# Fitting a helical minibinder to a DUF1499 protein

A binder at this site had to cover exposed hydrophobic side chains on a helix and a neighboring loop while accommodating the lysines at their edges. Burying nonpolar surface is generally favorable, but burying a charge or a backbone amide without a partner is costly. The target was a DUF1499 domain-containing protein from Bacillaceae, and the binder was a 91-residue minibinder.

Target sequence: MGIIQKAKLYLGNHTETKENHFDEKLRTRYYKAMKDKVIAEIEGVINQRQGYEIARVEEDRGEVIVKVKKGKKKLIVFTVIMVRPNKTAVDISVDTDTVLFTDFGHSRHVIYGIYEDLDKRLTFIGSGLGDELIKY

Starting binder: SNKAPKSTQKFVQKVYAKLEEADAIDYKDPNAVKKLRKIWNEVAQLIKVQYAKLKKAPGVSQEILRDVLGFRDFLKDEFEKMIEEAKEANQ

Modelled complex:
């Protein structure tokens, strides 16, 4: 992947995590907890942030939808999947609403901050573990 | 009036043009490292100029200014990787 394509991804107003993301901080994070505990801690992180509003919680589907209307408007979607008892994956996507042509990586840094806060509330197991879990 | 959206669009277009130049460099070229450093210096200057414009613009938050510097740091790291690859190709 050339530098122009990496820059276009960086300057995009949409960022999402995945297992094999080239940015290690944007790889799917895994926590030693049950799914309902992880969702509760996500709600705790969001409730501490001014202007962040939990729009929807679908515990059965492992989905938490958050809207931010203070500052840069954004939509945040959490996907929470318990892959084994006490081993739960968290993916995050962020869309920003910007008129500046780009958010200059704002959506990326939102994810960094949320994962940092989750790491303080939950026991972090690792990131990008999907292939390891499938092997055995 | 706030000219930040239009100047940001021009800035990004100029940066993309420089990044296309960087991606086109043949790393076997004996001058590849020198060319990559020159392009990085030009990109860094574009960022410095745009940062100054945004700092003076009404309604531009410190968060936006920090994000511009984050983009600079991201590109700096990518250019350092490219330069190391070009050095290896010319050993």
């Amino acid at each position: 992947m050339g530098i122009i394509q990496k820059a276009k991804l960086y300057l995009g107003n949409h960022t999402e995590t995945k297992e094999n993301h080239f940015d290690e901080k944007l790889r799917t994070r895994y926590y030693k907890a049950m799914k309902d505990k992880v969702i509760a801690e996500i709600e705790g992180v969001i409730n501490q942030r001014q202007g962040y509003e939990i729009a929807r919680v679908e515990e059965d589907r492992g989905e938490v939808i958050v809207k931010v209307k203070k500052g840069k408007k954004k939509l945040i979607v959490f996907t929470v999947i318990m892959v084994r008892p006490n081993k739960t994956a968290v993916d995050i996507s962020v869309d920003t609403d910007t008129v500046l042509f780009t958010d200059f990586g704002h959506s990326r840094h939102v994810i960094y901050g949320i994962y940092e806060d989750l790491d303080k509330r939950l026991t972090f197991i690792g990131s990008g573990l999907g292939d390891e879990l499938i092997k055995y | 009036s706030n000219k930040a959206p239009k100047s940001t669009q021009k800035f990004v277009q100029k940066v993309y043009a420089k990044l296309e130049e960087a991606d086109a460099i043949d790393y076997k070229d004996p001058n590849a490292v020198k060319k990559l450093r020159k392009i990085w210096n030009e990109v860094a200057q574009l960022i410095k100029v745009q940062y100054a414009k945004l700092k003076k613009a009404p309604g531009v938050s410190q968060e936006i200014l920090r994000d511009v510097l984050g983009f600079r740091d991201f590109l700096k790291d990518e250019f350092e990787k490219m330069i190391e690859e070009a050095k290896e190709a010319n050993q």

In the starting model, binder helices 1 and 3 lay against the target's N-terminal helix, which carries I3, I4, K6, K8, Y10 and L11. They also reached the target loop bearing L100, F101 and F104, with help from binder helix 2. Every structure and binding outcome here was predicted, not measured. Each trial made its swaps in the best design so far and was compared with it.

## Helix 1 and the target's N-terminal helix

Trial 1 made D23M+L54V, which shifted predicted binding sharply downward. Binder D23, on helix 1, had hydrogen-bonded to the backbone of target I3 and I4, while L54, on helix 2, had rested against target F104. Methionine cannot cap a helix as aspartate does, and valine has less reach than leucine. Either loss could have mattered, but the variant gave no reliable complex to inspect, and the starting design was kept.

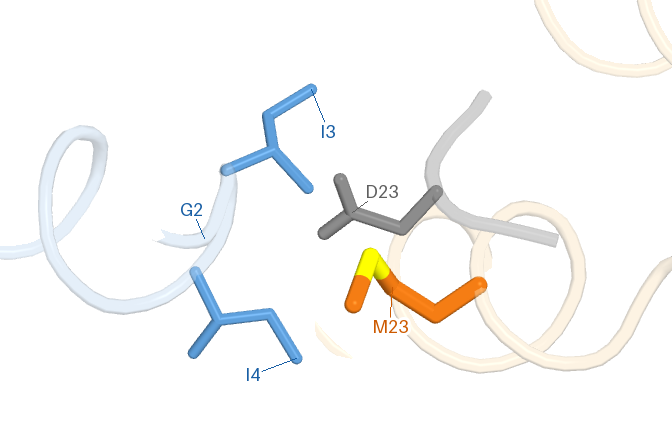
D23M beside target G2, I3 and I4, with the old side chain gray, the new one orange and target residues blue. Here and below, any dashes link polar atoms that lie close in one sampled model; the text counts only contacts that most of the models share.

For trial 2, Q9E+Y16D, the computed call was that binding went up. Binder E9 touched target F101 as glutamine had. D16 kept only target I4, giving up the tyrosine's contacts with K8 and L11, while binder I64 gained target L100. Added negative charge may have suited this lysine-bearing surface, though neither new residue formed a salt bridge. Both swaps were carried forward.

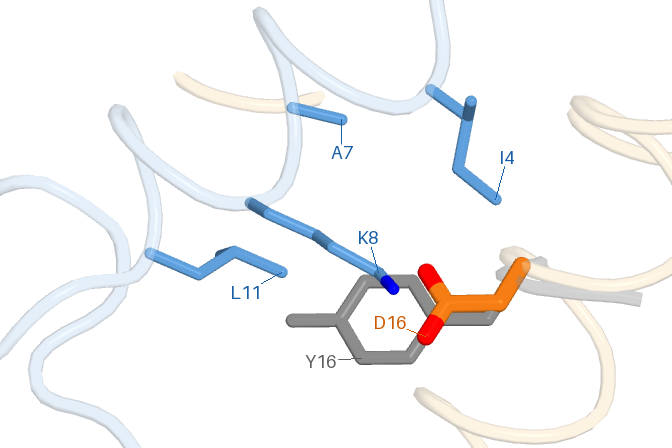
Y16D with target I4, A7, K8 and L11.

## Helix 3 beside the target's K72 and H106

Trial 3 checked D16S+D67E in silico, and it looked like a downgrade. Binder S16 only grazed target I4 and L11. On helix 3, D67 had been forming a salt bridge with target K72. The longer glutamate kept its hydrogen bond to target H106 and added one to H109, but lost the bridge. This suggested that the placement of the charge mattered, although the serine may have shared the blame.

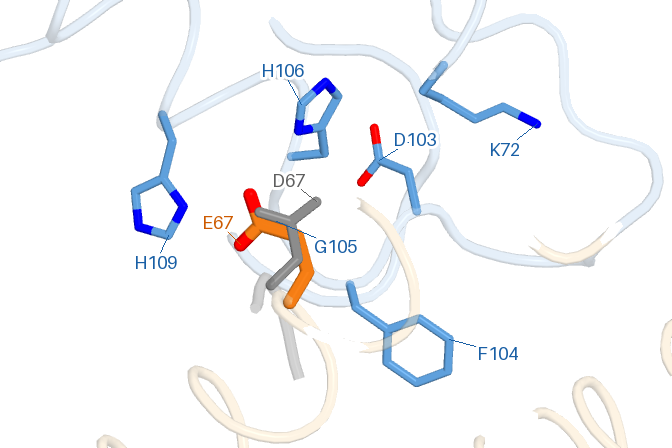
D67E with target K72, F104, H106 and H109.

In trial 4, D16H+I64D was predicted to enhance affinity. Binder H16 lay against target K8 instead of I4. On helix 3, D64 retained the isoleucine's contact with target L100 and added a salt bridge to K72, a plausible benefit of putting an acid near a lysine. Binder F71 also reached target F104. The swaps' separate contributions were unknown, and together they made the best design so far.

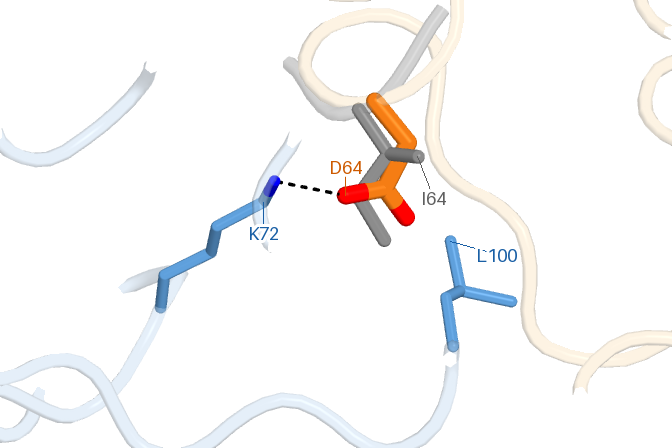
I64D with target K72 and L100.

What D67N+V68L did in trial 5 was greatly reduce modelled binding. Both binder positions still touched target F104, but neutral N67 lost the salt bridge to target K72 and the hydrogen bond to H106. Binder T8 and L54 also came away from F104, perhaps because the larger leucine altered the fit around that ring.

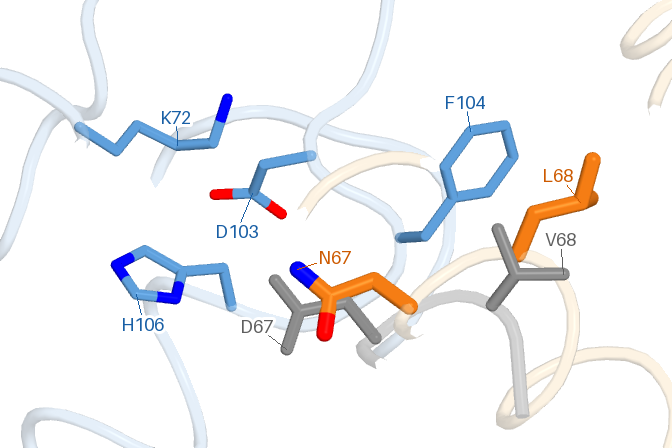
D67N+V68L with target K72, D103, F104 and H106.

## The two ends of helix 1

For trial 6, P5R+K28S, the predicted change in binding was a decrease. Binder P5 had only brushed target V99, L100 and F101, and arginine settled against F101. Position 28, in a binder loop, had no lasting target contact before or after. Binder L54 lost target F104, but the contacts did not show which swap was responsible.

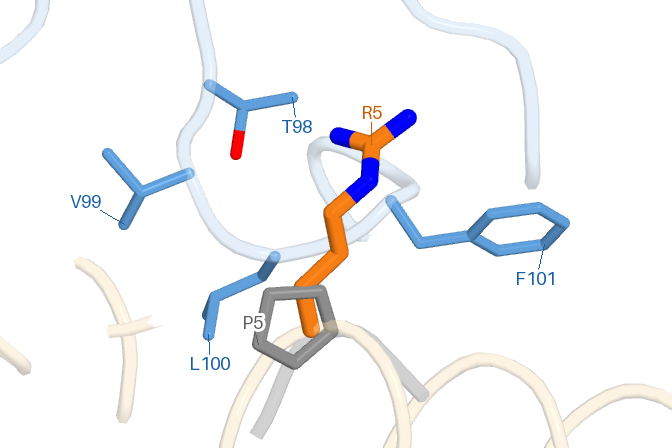
P5R with target T98, V99, L100 and F101.

Trial 7 placed L19R+V68I in the best design so far and moved predicted binding strongly in the unfavorable direction. Binder L19 had covered target I3 and I4, whereas arginine found no stable partner. I68 still met target F104, but binder D23 lost target G2. A long, positively charged side chain was probably a poor match for the isoleucines, though it was not tested alone.

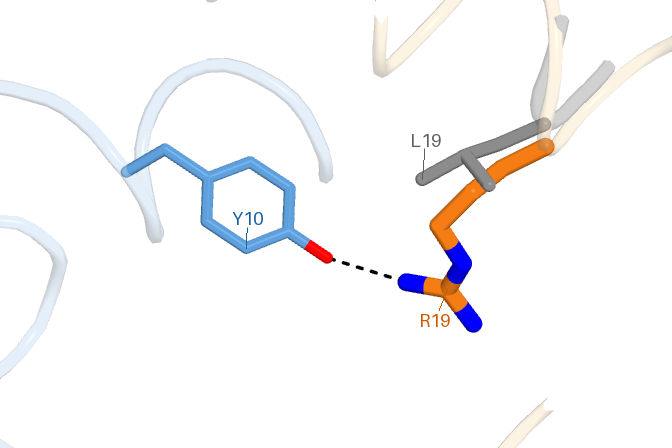
L19R with target Y10, the old binder laid onto the new pose.

The computed call for trial 8, P5D+L19N, was that binding stayed about flat. Binder D5 gained a hydrogen bond to the backbone of target F101, and N19 preserved the contacts with target I3 and I4. Position 19 therefore seemed able to accept a compact polar residue, unless the new hydrogen bond masked a cost. Neither swap was kept.

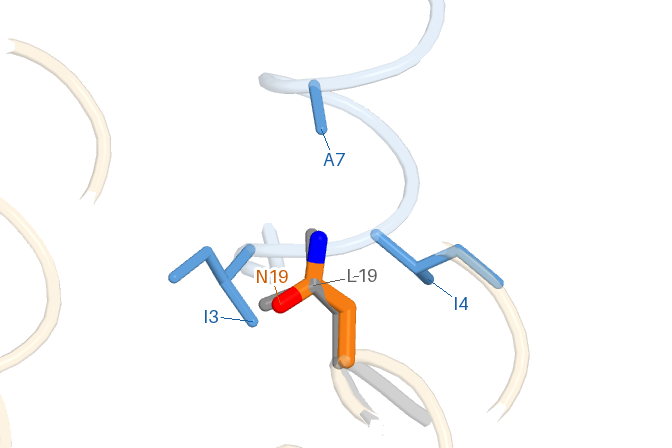
L19N with target I3, I4 and A7.

## Around the target's L11, F101 and F104

Trial 9 tested L54E+L75F, and the prediction looked like a step down. Binder E54 no longer held target F104. On helix 3, F75 extended beyond target I3 to A7 and L11, but the binder shifted on the target, and its T8 and E9 lost target F101. The broader contact of the phenylalanine apparently did not make up for the rearrangement or the lost leucine.

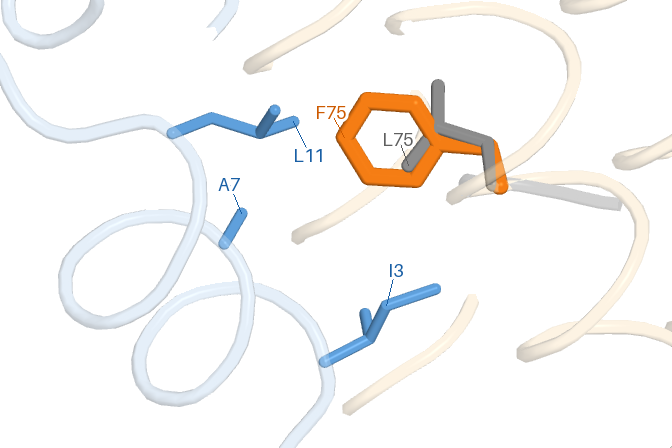
L75F with target I3, A7 and L11, the old binder laid onto the new pose.

In trial 10, V12T+L54A was a strongly affinity-reducing change in the model. Binder V12 had sat against target L11 and F101. Threonine brought a hydroxyl to that nonpolar spot, while alanine removed most of the side chain that had reached target F104. No dependable pose emerged, so these explanations rested on the old contacts alone.

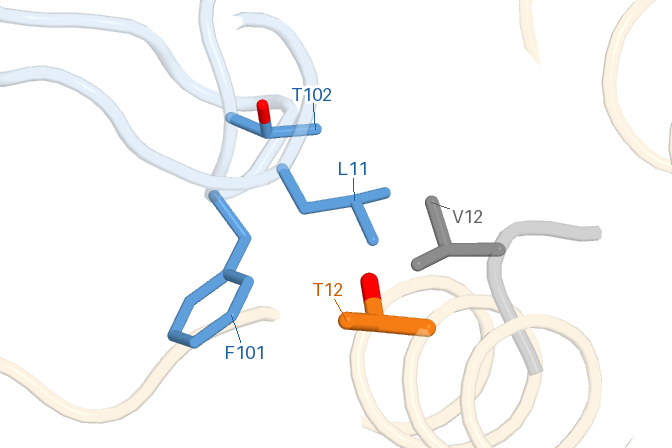
V12T with target L11, F101 and T102.

The effect of P5R+E9Q in trial 11 was to cut predicted binding steeply. Binder R5 and Q9 both touched target F101, but binder L54 and D67 lost target F104, and D23 lost its packing against target I3. The drop exceeded that of trial 6, which also contained R5, hinting that E9 was worth keeping.

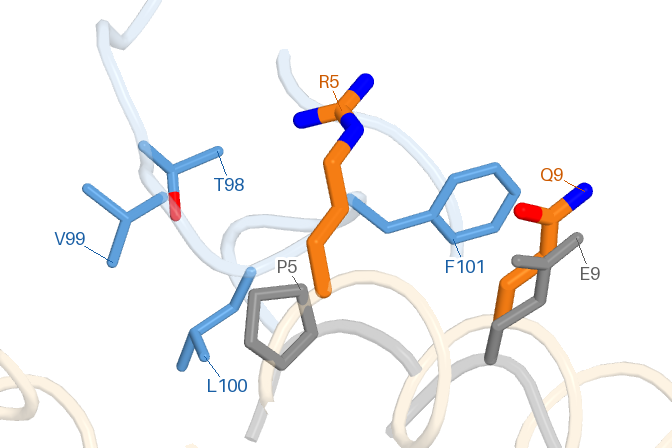
P5R+E9Q with target T98, V99, L100 and F101.

Trial 12, P5R+H16Y, registered essentially no change in computed binding. The restored binder tyrosine spread across target I4, A7, K8 and L11, where histidine had touched only K8. R5 again met target F101, and binder L54 and D67 again lost F104. The wider coverage may have offset a cost of arginine, but the best design so far stayed in place.

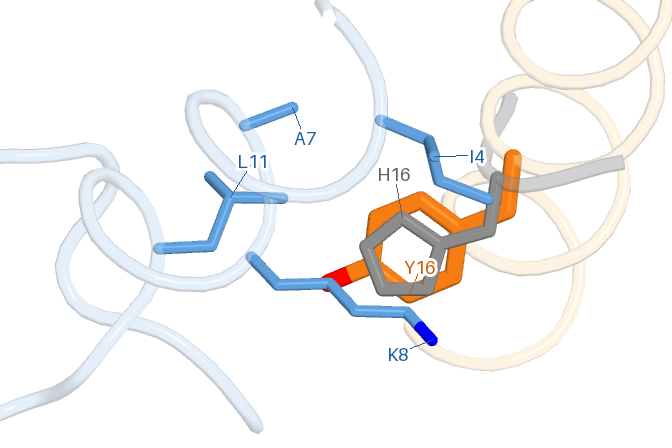
H16Y with target I4, A7, K8 and L11.

## The rim of the interface and the target's I3

Introducing E78Y+F79A in trial 13 shifted predicted binding far downward. On helix 3, binder Y78 still touched target I3 but gave up the glutamate's salt bridge to target K6, and A79 no longer reached I3. Binder D23 also lost its hydrogen bonds to the target backbone. The pair seemed to loosen the hold on the whole tip of the target helix.

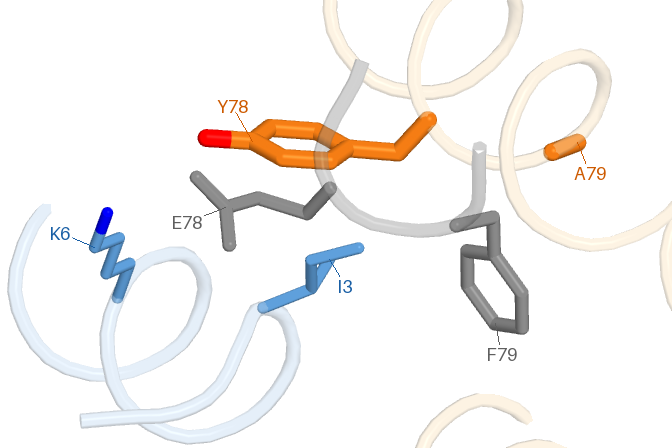
E78Y+F79A with target I3 and K6.

For trial 14, E20D+E63K, the modelled call was that binding fell a long way. Binder E20 had lain against target I4, and E63 against target H106. Aspartate shortened the first side chain, and lysine reversed the second's charge near target K72. Repulsion was a reasonable guess, but there was no trustworthy pose to confirm it.

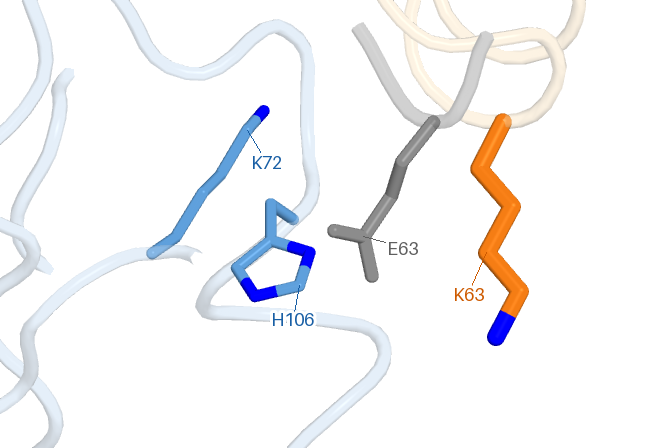
E63K with target K72 and H106.

Trial 15 examined H16L+F74L, which looked like a major downgrade in silico. Binder L16 touched target K8 and L11. On helix 3, L74 kept target Y10 but lost the phenylalanine's contact with K6, and binder L19 lost target I4. An aromatic face may have covered the lysine's aliphatic stem better, although the swaps could not be separated.

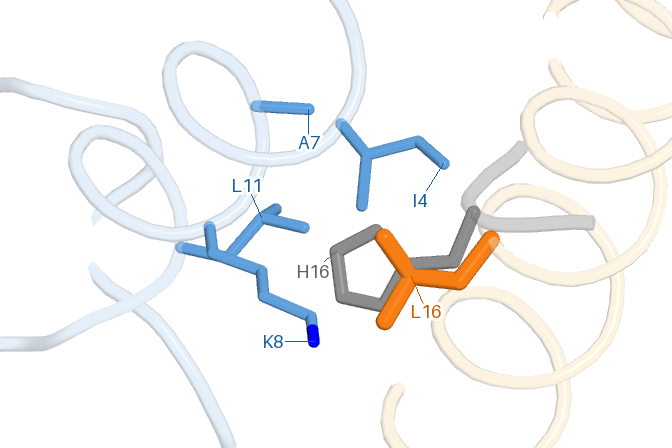
H16L with target I4, A7, K8 and L11.

In trial 16, L19Y+D67L was predicted to lower affinity greatly. Leucine could reproduce neither binder D67's salt bridge to target K72 nor its hydrogen bond to H106, and tyrosine at 19 may have crowded target I3 and I4. The model placed no complex with confidence, leaving both as inferences.

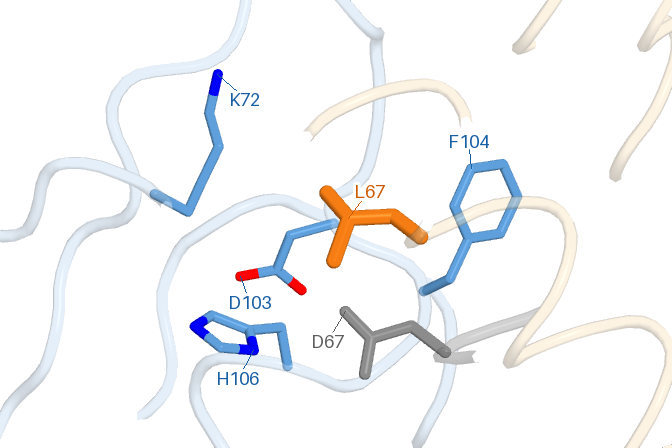
D67L with target K72, D103, F104 and H106.

What L19S+F79L did in trial 17 was boost predicted binding. Binder S19 still touched target I3 and I4, and L79 kept the contact with I3 that alanine had lost. Binder H16 gained target A7 and V60 gained target L100, while T8 lost target F101 and F71 lost F104. Smaller side chains may have let the helices settle more comfortably, though the contacts gave no clear cause. Both swaps were kept.

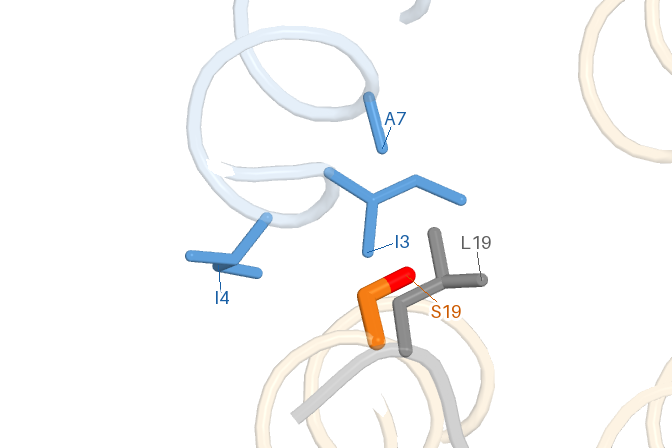
L19S with target I3, I4 and A7.

## What the target asked of a binder

The trial 17 design was the best overall, with a confidently modelled interface and much better predicted binding than the start. It carried Q9E+Y16H+L19S+I64D+F79L.

Final binder: SNKAPKSTEKFVQKVHAKSEEADAIDYKDPNAVKKLRKIWNEVAQLIKVQYAKLKKAPGVSQEDLRDVLGFRDFLKDELEKMIEEAKEANQ

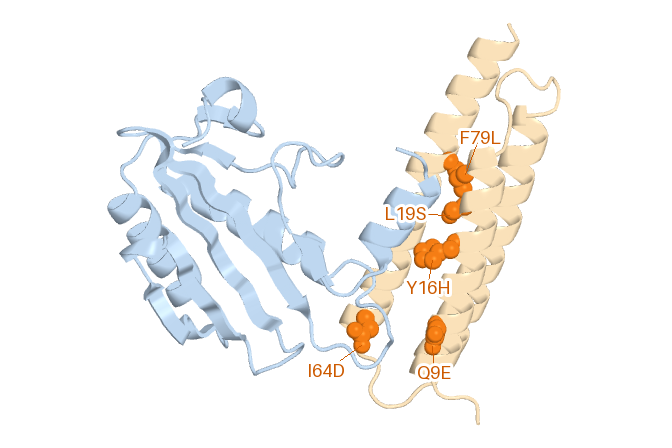
The final complex, with the target pale blue, the binder pale orange and side chains that differ from the start as orange spheres.

Because swaps came in pairs, the lessons for single positions remained inferences. The predictions favored well-placed acids on the binder: D23 capping the backbone of target I3 and I4, D64 and D67 pairing with target K72, and E78 pairing with target K6. Between these they favored nonpolar cover, with binder V12 on target L11 and F101, L54 and V68 on target F104, F71 and F74 on target Y10, and L75, L79 and M82 on target I3.

Binder position 19 did best with a small side chain, and position 16 accepted aspartate, histidine or tyrosine in suitable company. The predictions disfavored every pair that replaced binder D67 or L54, enlarged V68, put arginine or tyrosine at 19, or removed the negative charge at 9, 23, 63 or 78.